# Side-chain changes in a minibinder against bacterial riboflavin kinase

This site on bacterial riboflavin kinase poses a mixed chemical problem: an arginine-rich loop, a strand surface with both apolar and acidic side chains, and a partly hydrophobic helix must all be accommodated by one 91-residue minibinder. All structures and binding effects described here come from prediction, and none is measured.

Target sequence: MQTVTGIITPHRGRGTRLGVPTINLPAPADIPDGVYAGYVQHQSNRYPAAVFVGAAITFGEQDRQIEAHIIDQTITLTGAVTIDLIKCIRPNQRFPNSEQLQQQMQSDIRVIKQCLQELSQNN

Starting binder: MTKEEILERLSEAADEYVEKVLEELGYLPFDMSALLEFVFEALEEILPDDEELADELYDIFYDVYEEAQRKNKFDPEAILKIWLKAVEEKL

Predicted structure:
């Protein structure tokens, strides 16, 4: 298990969404790229998450990032977070189209949920 | 700008963004933060003089984005298509 701590900086927003936080942190060099089963910890709460490590698509951004998606929920977090990378479920893959990407991501969510459920039962 | 011109420019920008994402789908398939930044910047570039409309279109986008997150949908192309259809109806 590896952990990464950082501060979530809100992306710019507008209208009613003036500070839009996403769960992104710079990726340490010693964490391999891939898709991980993990958790996001924030203010004494721990949320099951799909965690992705690799290059990000942003205008002008070229650094490796850790990006976390809290599974089955919409939760807005700001400030300090800790991301637990529990188990790498697969390496990053290239996809020929967005439909195949989405199919793989849905499978990843199922695998991640099973992985985290099995580990919590063994504690 | 006319309603048709606004929709055309937003659609073209979205197509260019999706092409970039498809070139990089092997590394960070859930890069939704890039999508948020893309929409913010596209609205600033295309509607620099109409802050009220830009605000309204961003709020529509964020509602679509939140629904996608709740459903674990990770397809920026699908999200942008839903958004642009709602924009067309708004305009």
């Amino acid at each position: 298990m590896q952990t990464v701590t950082g501060i979530i900086t809100p992306h710019r927003g507008r209208g009613t969404r003036l500070g839009v936080p996403t769960i992104n942190l710079p990726a340490p060099a010693d964490i391999p790229d891939g898709v991980y089963a993990g958790y996001v910890q924030h203010q004494s709460n721990r949320y099951p998450a799909a965690v992705f490590v690799g290059a990000a698509i942003t205008f002008g951004e070229q650094d490796r990032q850790i990006e976390a998606h809290i599974i089955d929920q919409t939760i807005t977090l700001t400030g300090a977070v800790t991301i637990d990378l529990i188990k790498c479920i697969r390496p990053n893959q290239r996809f020929p189209n967005s439909e195949q990407l989405q199919q793989q991501m849905q499978s990843d969510i199922r695998v991640i949920k099973q992985c985290l459920q099995e580990l919590s039962q063994n504690n | 700008m006319t309603k048709e011109e606004i929709l055309e420019r937003l659609s073209e920008a979205a197509d260019e963004y999706v092409e970039k994402v498809l070139e990089e789908l092997g590394y960070l398939p859930f890069d939704m933060s890039a999508l948020l930044e893309f929409v913010f910047e596209a609205l600033e570039e295309i509607l620099p003089d109409d802050e009220e409309l830009a605000d309204e279109l961003y709020d529509i986008f964020y509602d679509v984005y939140e629904e996608a997150q709740r459903k674990n949908k990770f397809d920026p192309e699908a999200i942008l298509k839903i958004w642009l259809k709602a924009v067309e109806e708004k305009l």

Each candidate is compared with the baseline, the best design so far. Mutations are in the binder, and target residues are labeled as such.

## 1. A34G

A34, in helix 2, rests against target I57. Replacing it with glycine is computed to be neutral, so the baseline stays. G34 has no lasting target contact, suggesting that the methyl group contributes little.

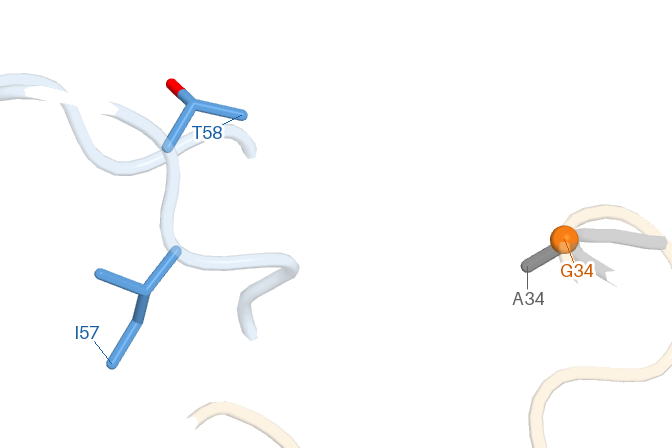
A34G beside target I57 and T58, with the old side chain gray, the new one orange and target residues blue. In every panel, a dashed line is a polar contact in that particular model; a bond that most other predictions lack is treated as absent in the text.

## 2. K20R

K20, in helix 1, only grazes target I57 and F59. The computed effect of arginine is negligible, and it is not kept. R20 makes no persistent contact, as might be expected when one long cation replaces another at the interface margin.

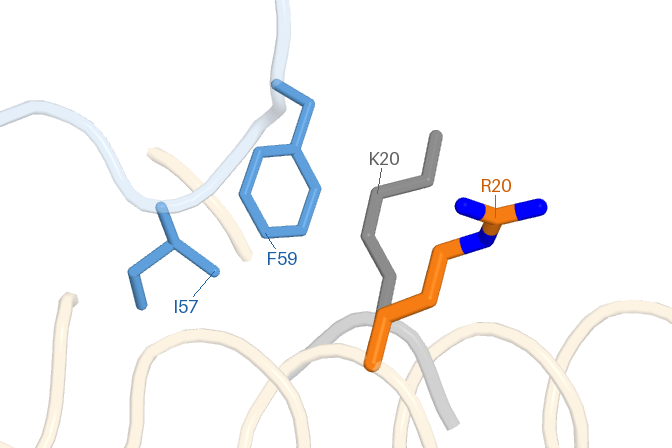
K20R near target I57 and F59.

## 3. F74H

F74, in the loop before helix 4, sits against target H69, M105 and I109, and its backbone hydrogen-bonds to target Q102. Histidine is computed to be unfavorable and is rejected. No reliable pose emerges. A smaller, more polar ring probably suits this largely apolar patch less well.

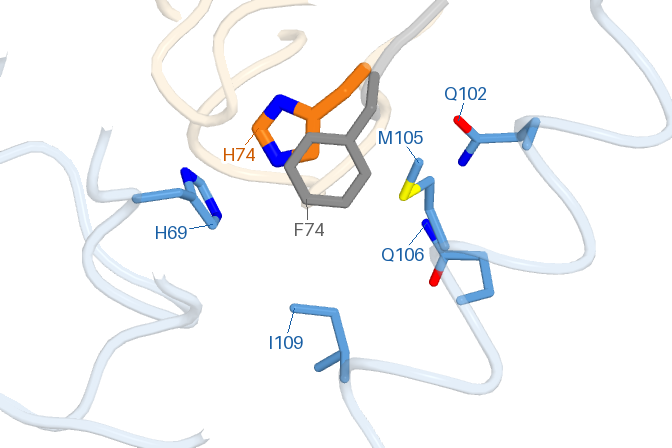
F74H overlaid on the baseline pose, with target H69, Q102, M105 and I109.

## 4. K73F

K73, in the same loop, lightly touches target Q102 and Q106. Phenylalanine is computed to be favorable, and this candidate becomes the baseline. F73 lies against target Q102, which also gains a hydrogen bond from the backbone of binder D75. The ring plausibly covers the glutamine better than flexible lysine does and steadies the loop.

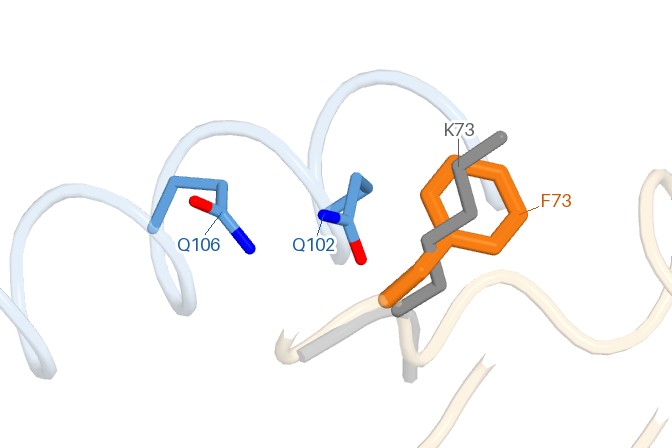
K73F beside target Q102 and Q106.

## 5. A54F and R70E

Both positions are in helix 3, where A54 brushes target R14 and R70 brushes target D72, Q73 and T74. The pair is computed to be neutral and is set aside. F54 meets target R14, and the E70 backbone hydrogen-bonds to target T74. Binder Y58 meanwhile loses contact with target G13 and R14, which may cancel these gains.

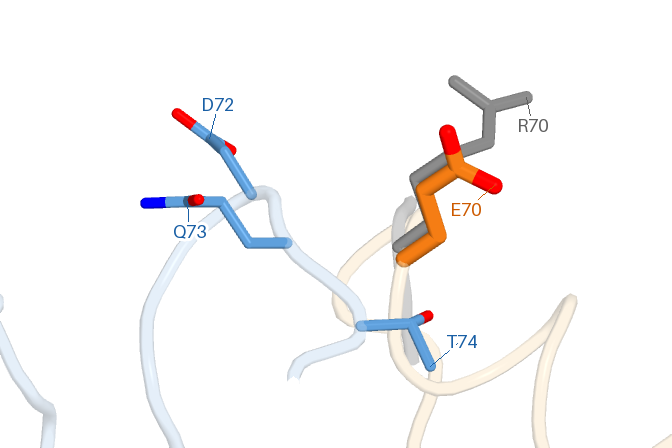
R70E near target D72, Q73 and T74.

## 6. L28E and E77D

L28, in the loop after helix 1, has marginal contact with target L101 in this baseline. E77, in helix 4, hydrogen-bonds to target S98. Together the mutations are computed to be strongly unfavorable, and both are dropped. The complex cannot be placed with confidence. A carboxylate near apolar target residues may be costly, although the shorter acid at position 77 could also contribute.

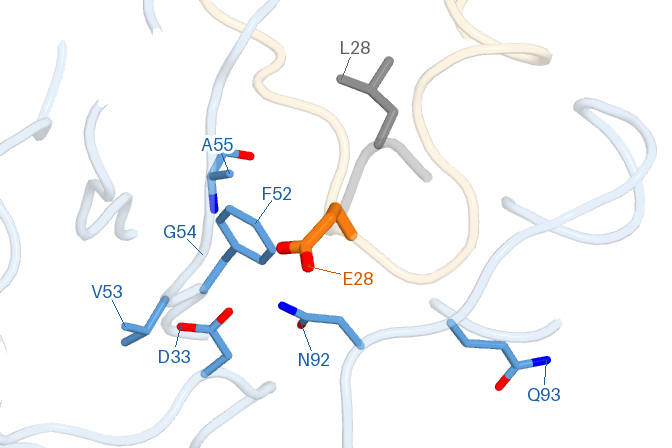
L28E overlaid on the baseline pose, with target F52, A55, N92 and Q93.

## 7. L22S

L22, in helix 1, leans on target N97 and S98. With serine, computed binding is essentially unchanged, and leucine stays. S22 just reaches target F95, while the hydrogen bonds from binder D75 to target Q102 and from binder E77 to target S98 disappear. These contacts appear dispensable here.

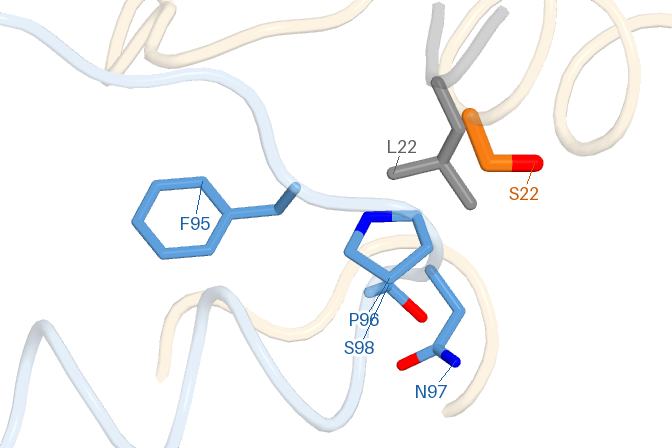
L22S near target F95, N97 and S98.

## 8. Y17S and D55H

Y17, in helix 1, has no regular target contact. D55, in helix 3, forms a salt bridge with target R14 and a hydrogen bond to the target G15 backbone. This candidate is computed to be level with the baseline and is not adopted. Neither new residue engages the target. Binder P76 gains contact with target S98 and L101, possibly offsetting the loss.

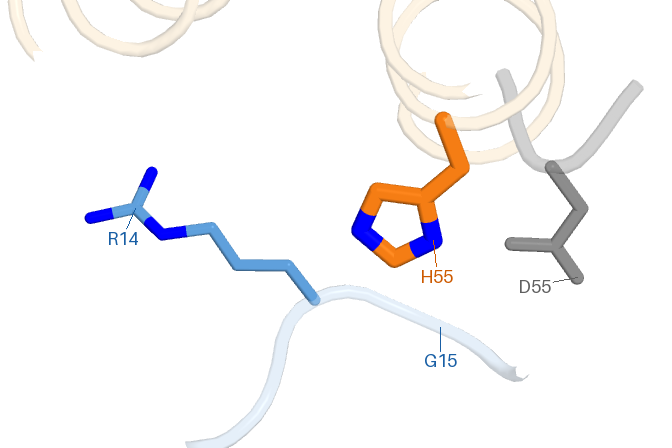
D55H beside target R14 and G15.

## 9. L36E and E37A

In helix 2, L36 contacts target V20, while E37 pairs with target R12 and touches target F59. No clear change is computed, so the baseline holds. E36 lies along target H11 and V20, and A37 loses contact. Binder E41 also gives up its salt bridge to target R12, suggesting that these ion pairs are not essential.

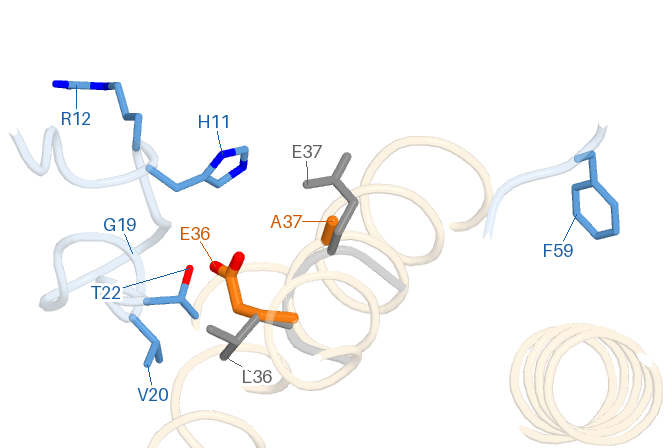
L36E and E37A near target H11, R12, V20 and F59.

## 10. L25Y and Y62E

L25, in the loop after helix 1, contacts target I57, and Y62, in helix 3, covers target R17 and V20. The combination is computed to be neutral and is not retained. Y25 keeps the I57 contact and adds a backbone hydrogen bond to target R94. E62 leaves R17 but hydrogen-bonds to the V20 backbone, in what looks like an even trade.

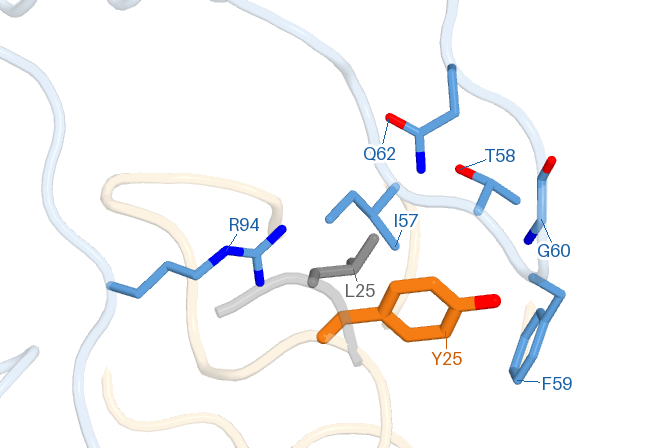
L25Y near target I57, F59 and R94.

## 11. L25K

Lysine now replaces L25, the neighbor of target I57. The computed difference is negligible, and leucine remains. K25 also touches I57 and hydrogen-bonds through its backbone to target R94. Its hydrocarbon stem can probably stand in for leucine in this pose.

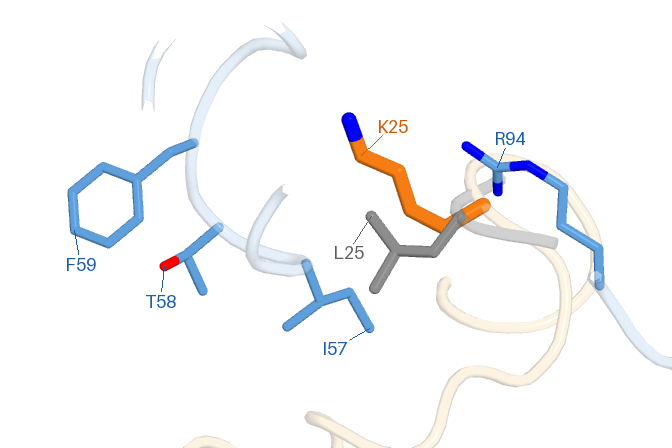
L25K beside target I57 and R94.

## 12. D31S and F40Y

D31, just before helix 2, makes a backbone hydrogen bond to target E67 but holds a like charge close to it. F40, in helix 2, lies across target R12, G13 and R14. The pair is computed to be favorable and enters the baseline. S31 hydrogen-bonds to E67, binder S33 gains bonds to the same residue, and Y40 preserves the phenylalanine's contacts. Relief of charge repulsion is the likeliest explanation, though neither mutation is tested alone.

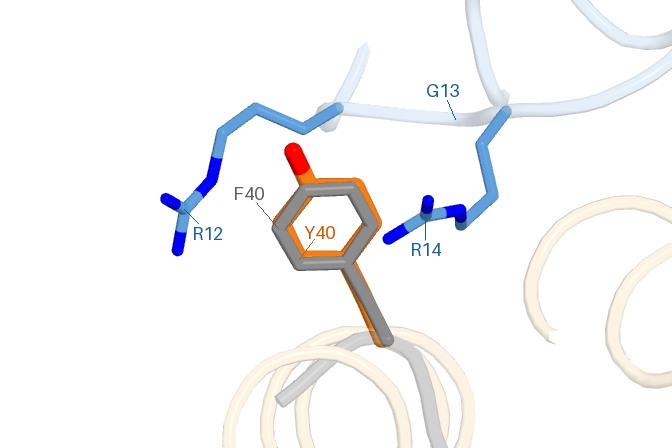
F40Y against target R12, G13 and R14.

## 13. Y17F and P29D

Y17 stands clear of the target, and P29, in the loop after helix 1, contacts target L101. Changing both is computed to be unfavorable, so the baseline stands. F17 reaches target F59. D29 forms a salt bridge with target R90 and a hydrogen bond to the target Q93 backbone, but it also sits against target V35 and F52. Stripping water from a carboxylate beside these apolar groups may cost more than the new bonds return.

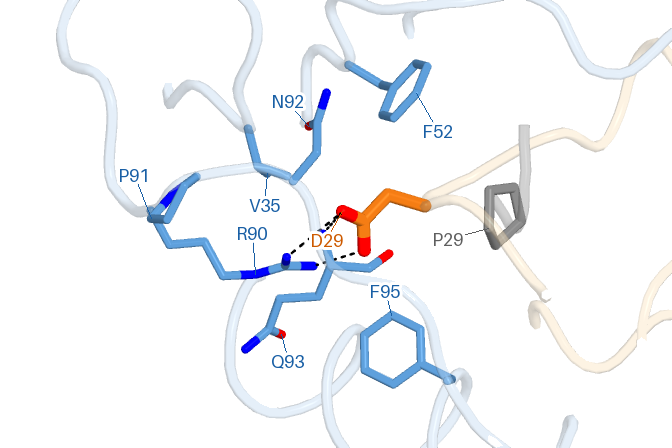
P29D among target V35, F52, R90 and Q93.

## 14. S31G and D75E

S31 hydrogen-bonds to target E67. D75, just before helix 4, hydrogen-bonds to target S98 and, through its backbone, to target Q102. The computed effect is unfavorable, and neither mutation is kept. G31 scarcely reaches E67, while E75 touches S98 and Q102 without those bonds. Both positions lose polar interactions, so either could be responsible.

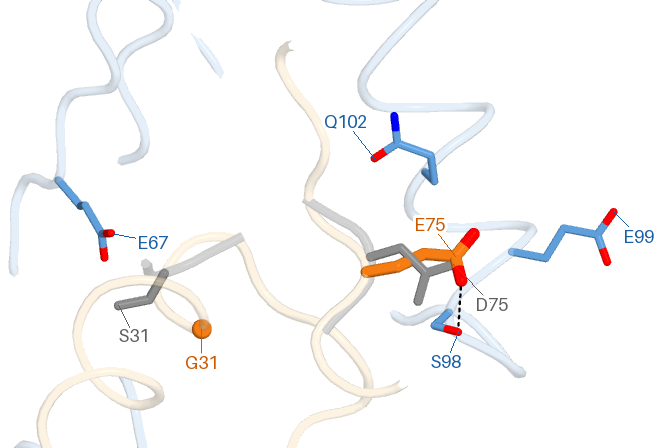
S31G and D75E with target E67, S98 and Q102.

## 15. P29M and Q69R

P29 rests on target L101, and Q69, in helix 3, skims target H69, Q73 and T74. This pair is computed to be strongly favorable and defines the new baseline. M29 extends over target F52, V53, G54, A56 and Q65, and forms a backbone-to-backbone hydrogen bond with target A55. R69 contacts target T74, and binder L25 now meets target L101.

Methionine offers a flexible apolar side chain and the backbone NH that proline lacks. That probably explains much of the gain, although its effect is not separated from that of R69.

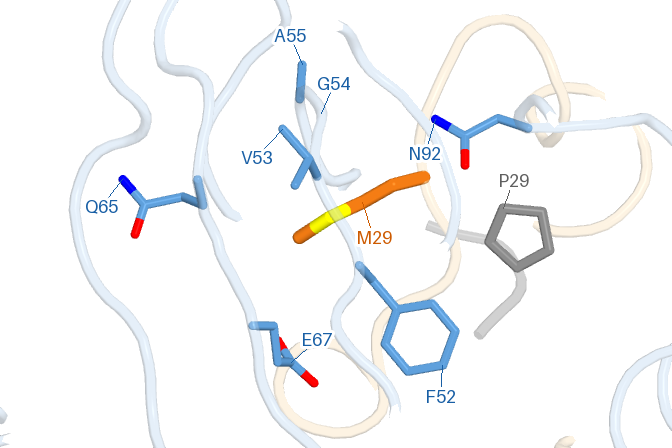
P29M with target F52, G54, A55 and Q65, with the old binder overlaid on the new pose.

## 16. E24R and F74S

E24, in helix 1, makes no sustained contact, whereas F74 occupies the patch formed by target H69, M105 and I109. The candidate is computed to be strongly unfavorable and is discarded. R24 only grazes target R94. S74 retains the backbone bond to target Q102 but leaves the patch uncovered. Together with F74H, this points to a need for apolar bulk at position 74.

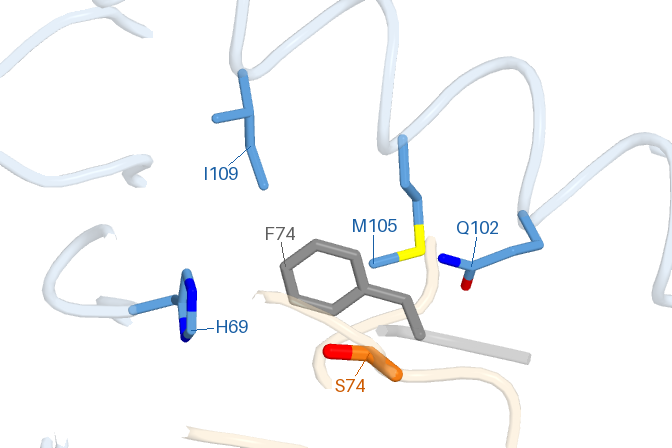
F74S near target H69, Q102, M105 and I109.

## 17. E37F and E66P

E37 now hydrogen-bonds to target H11, touches target T58 and pairs with target R12. E66, in helix 3, forms a salt bridge with target R17. A strongly unfavorable effect is computed, and the baseline is retained. F37 keeps only T58, and P66 touches target T74. Both salt bridges vanish, but E37A was tolerated earlier alongside L36E, so distortion of the helix by proline or the bulk of F37 may matter more.

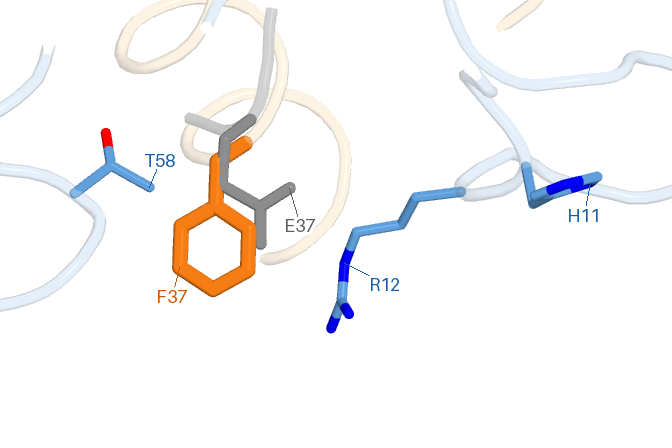
E37F near target H11, R12 and T58.

## 18. L25Y and A34Q

L25 contacts target L101 in this baseline, and A34 lightly touches target I57 and T58. The two mutations are computed to be strongly unfavorable and are not carried forward. Y25 merely brushes target F59 and R94. Q34 presses against I57, which loses contact with binder K20 and L28. Tyrosine was tolerated in candidate 10, so the cause may be the altered loop packing since then, crowding by Q34, or both.

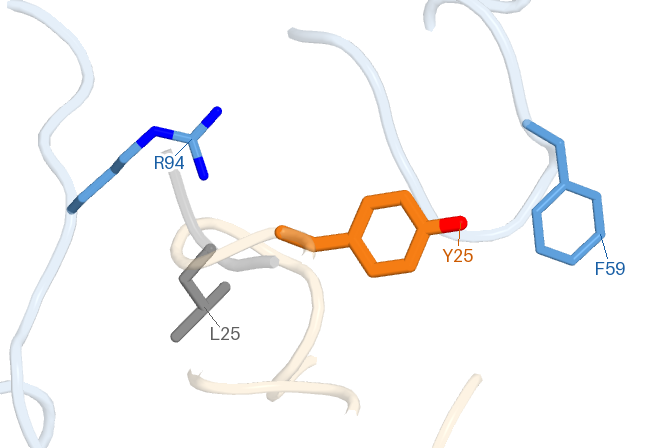
L25Y near target F59 and R94, with the old binder overlaid on the new pose.

## 19. Y27L and D75L

Y27, in the loop after helix 1, hydrogen-bonds to and rests against target E61. D75 bonds to target S98 and Q102. The double substitution is computed to be strongly unfavorable, leaving the baseline in place. L27 makes only glancing contact with target A55 and N92, and L75 touches S98 and Q102 without hydrogen bonding. Leucine cannot replace either polar side chain's bonds, which probably contributes to the loss.

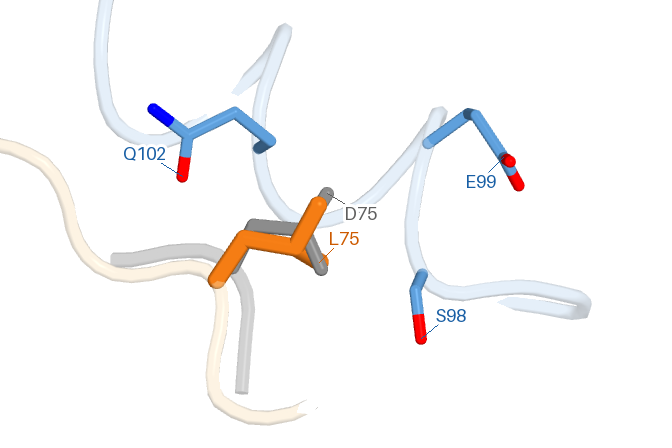
D75L beside target S98, E99 and Q102.

## The resulting design

The best design is candidate 15, which carries P29M, D31S, F40Y, Q69R and K73F. It is predicted to bind far better than the starting binder, with a confidently modeled interface.

Final binder: MTKEEILERLSEAADEYVEKVLEELGYLMFSMSALLEFVYEALEEILPDDEELADELYDIFYDVYEEARRKNFFDPEAILKIWLKAVEEKL

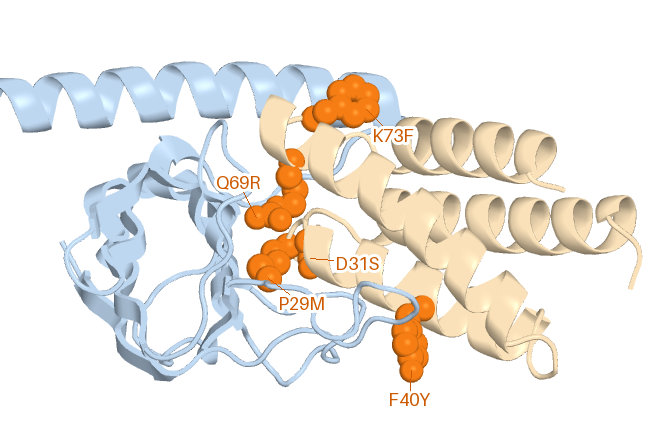
The final complex, with the target pale blue, the binder pale orange and side chains that differ from the start as orange spheres.

## What the predictions favor

The predictions favor apolar contacts from two binder loops. In the first, M29 covers target F52 through A56 and bonds to the backbone, flanked by L28 and F30. In the second, F74 covers target H69, M105 and I109, while F73 lies against target Q102.

Around these, the favored polar groups are a neutral hydroxyl at position 31 facing target E67, aspartate at 75 for target S98, and probably tyrosine at 27 for target E61. The aromatic residues Y40, Y58 and Y62 and nearby acids meet the target's arginine-rich loop, although several individual salt bridges there appear expendable.

The predictions argue against smaller, polar residues at position 74. On the less direct evidence of paired mutations, they also argue against acids at 28, 29 or 31, proline at 66, and enlarging both 25 and 34 in the final pose.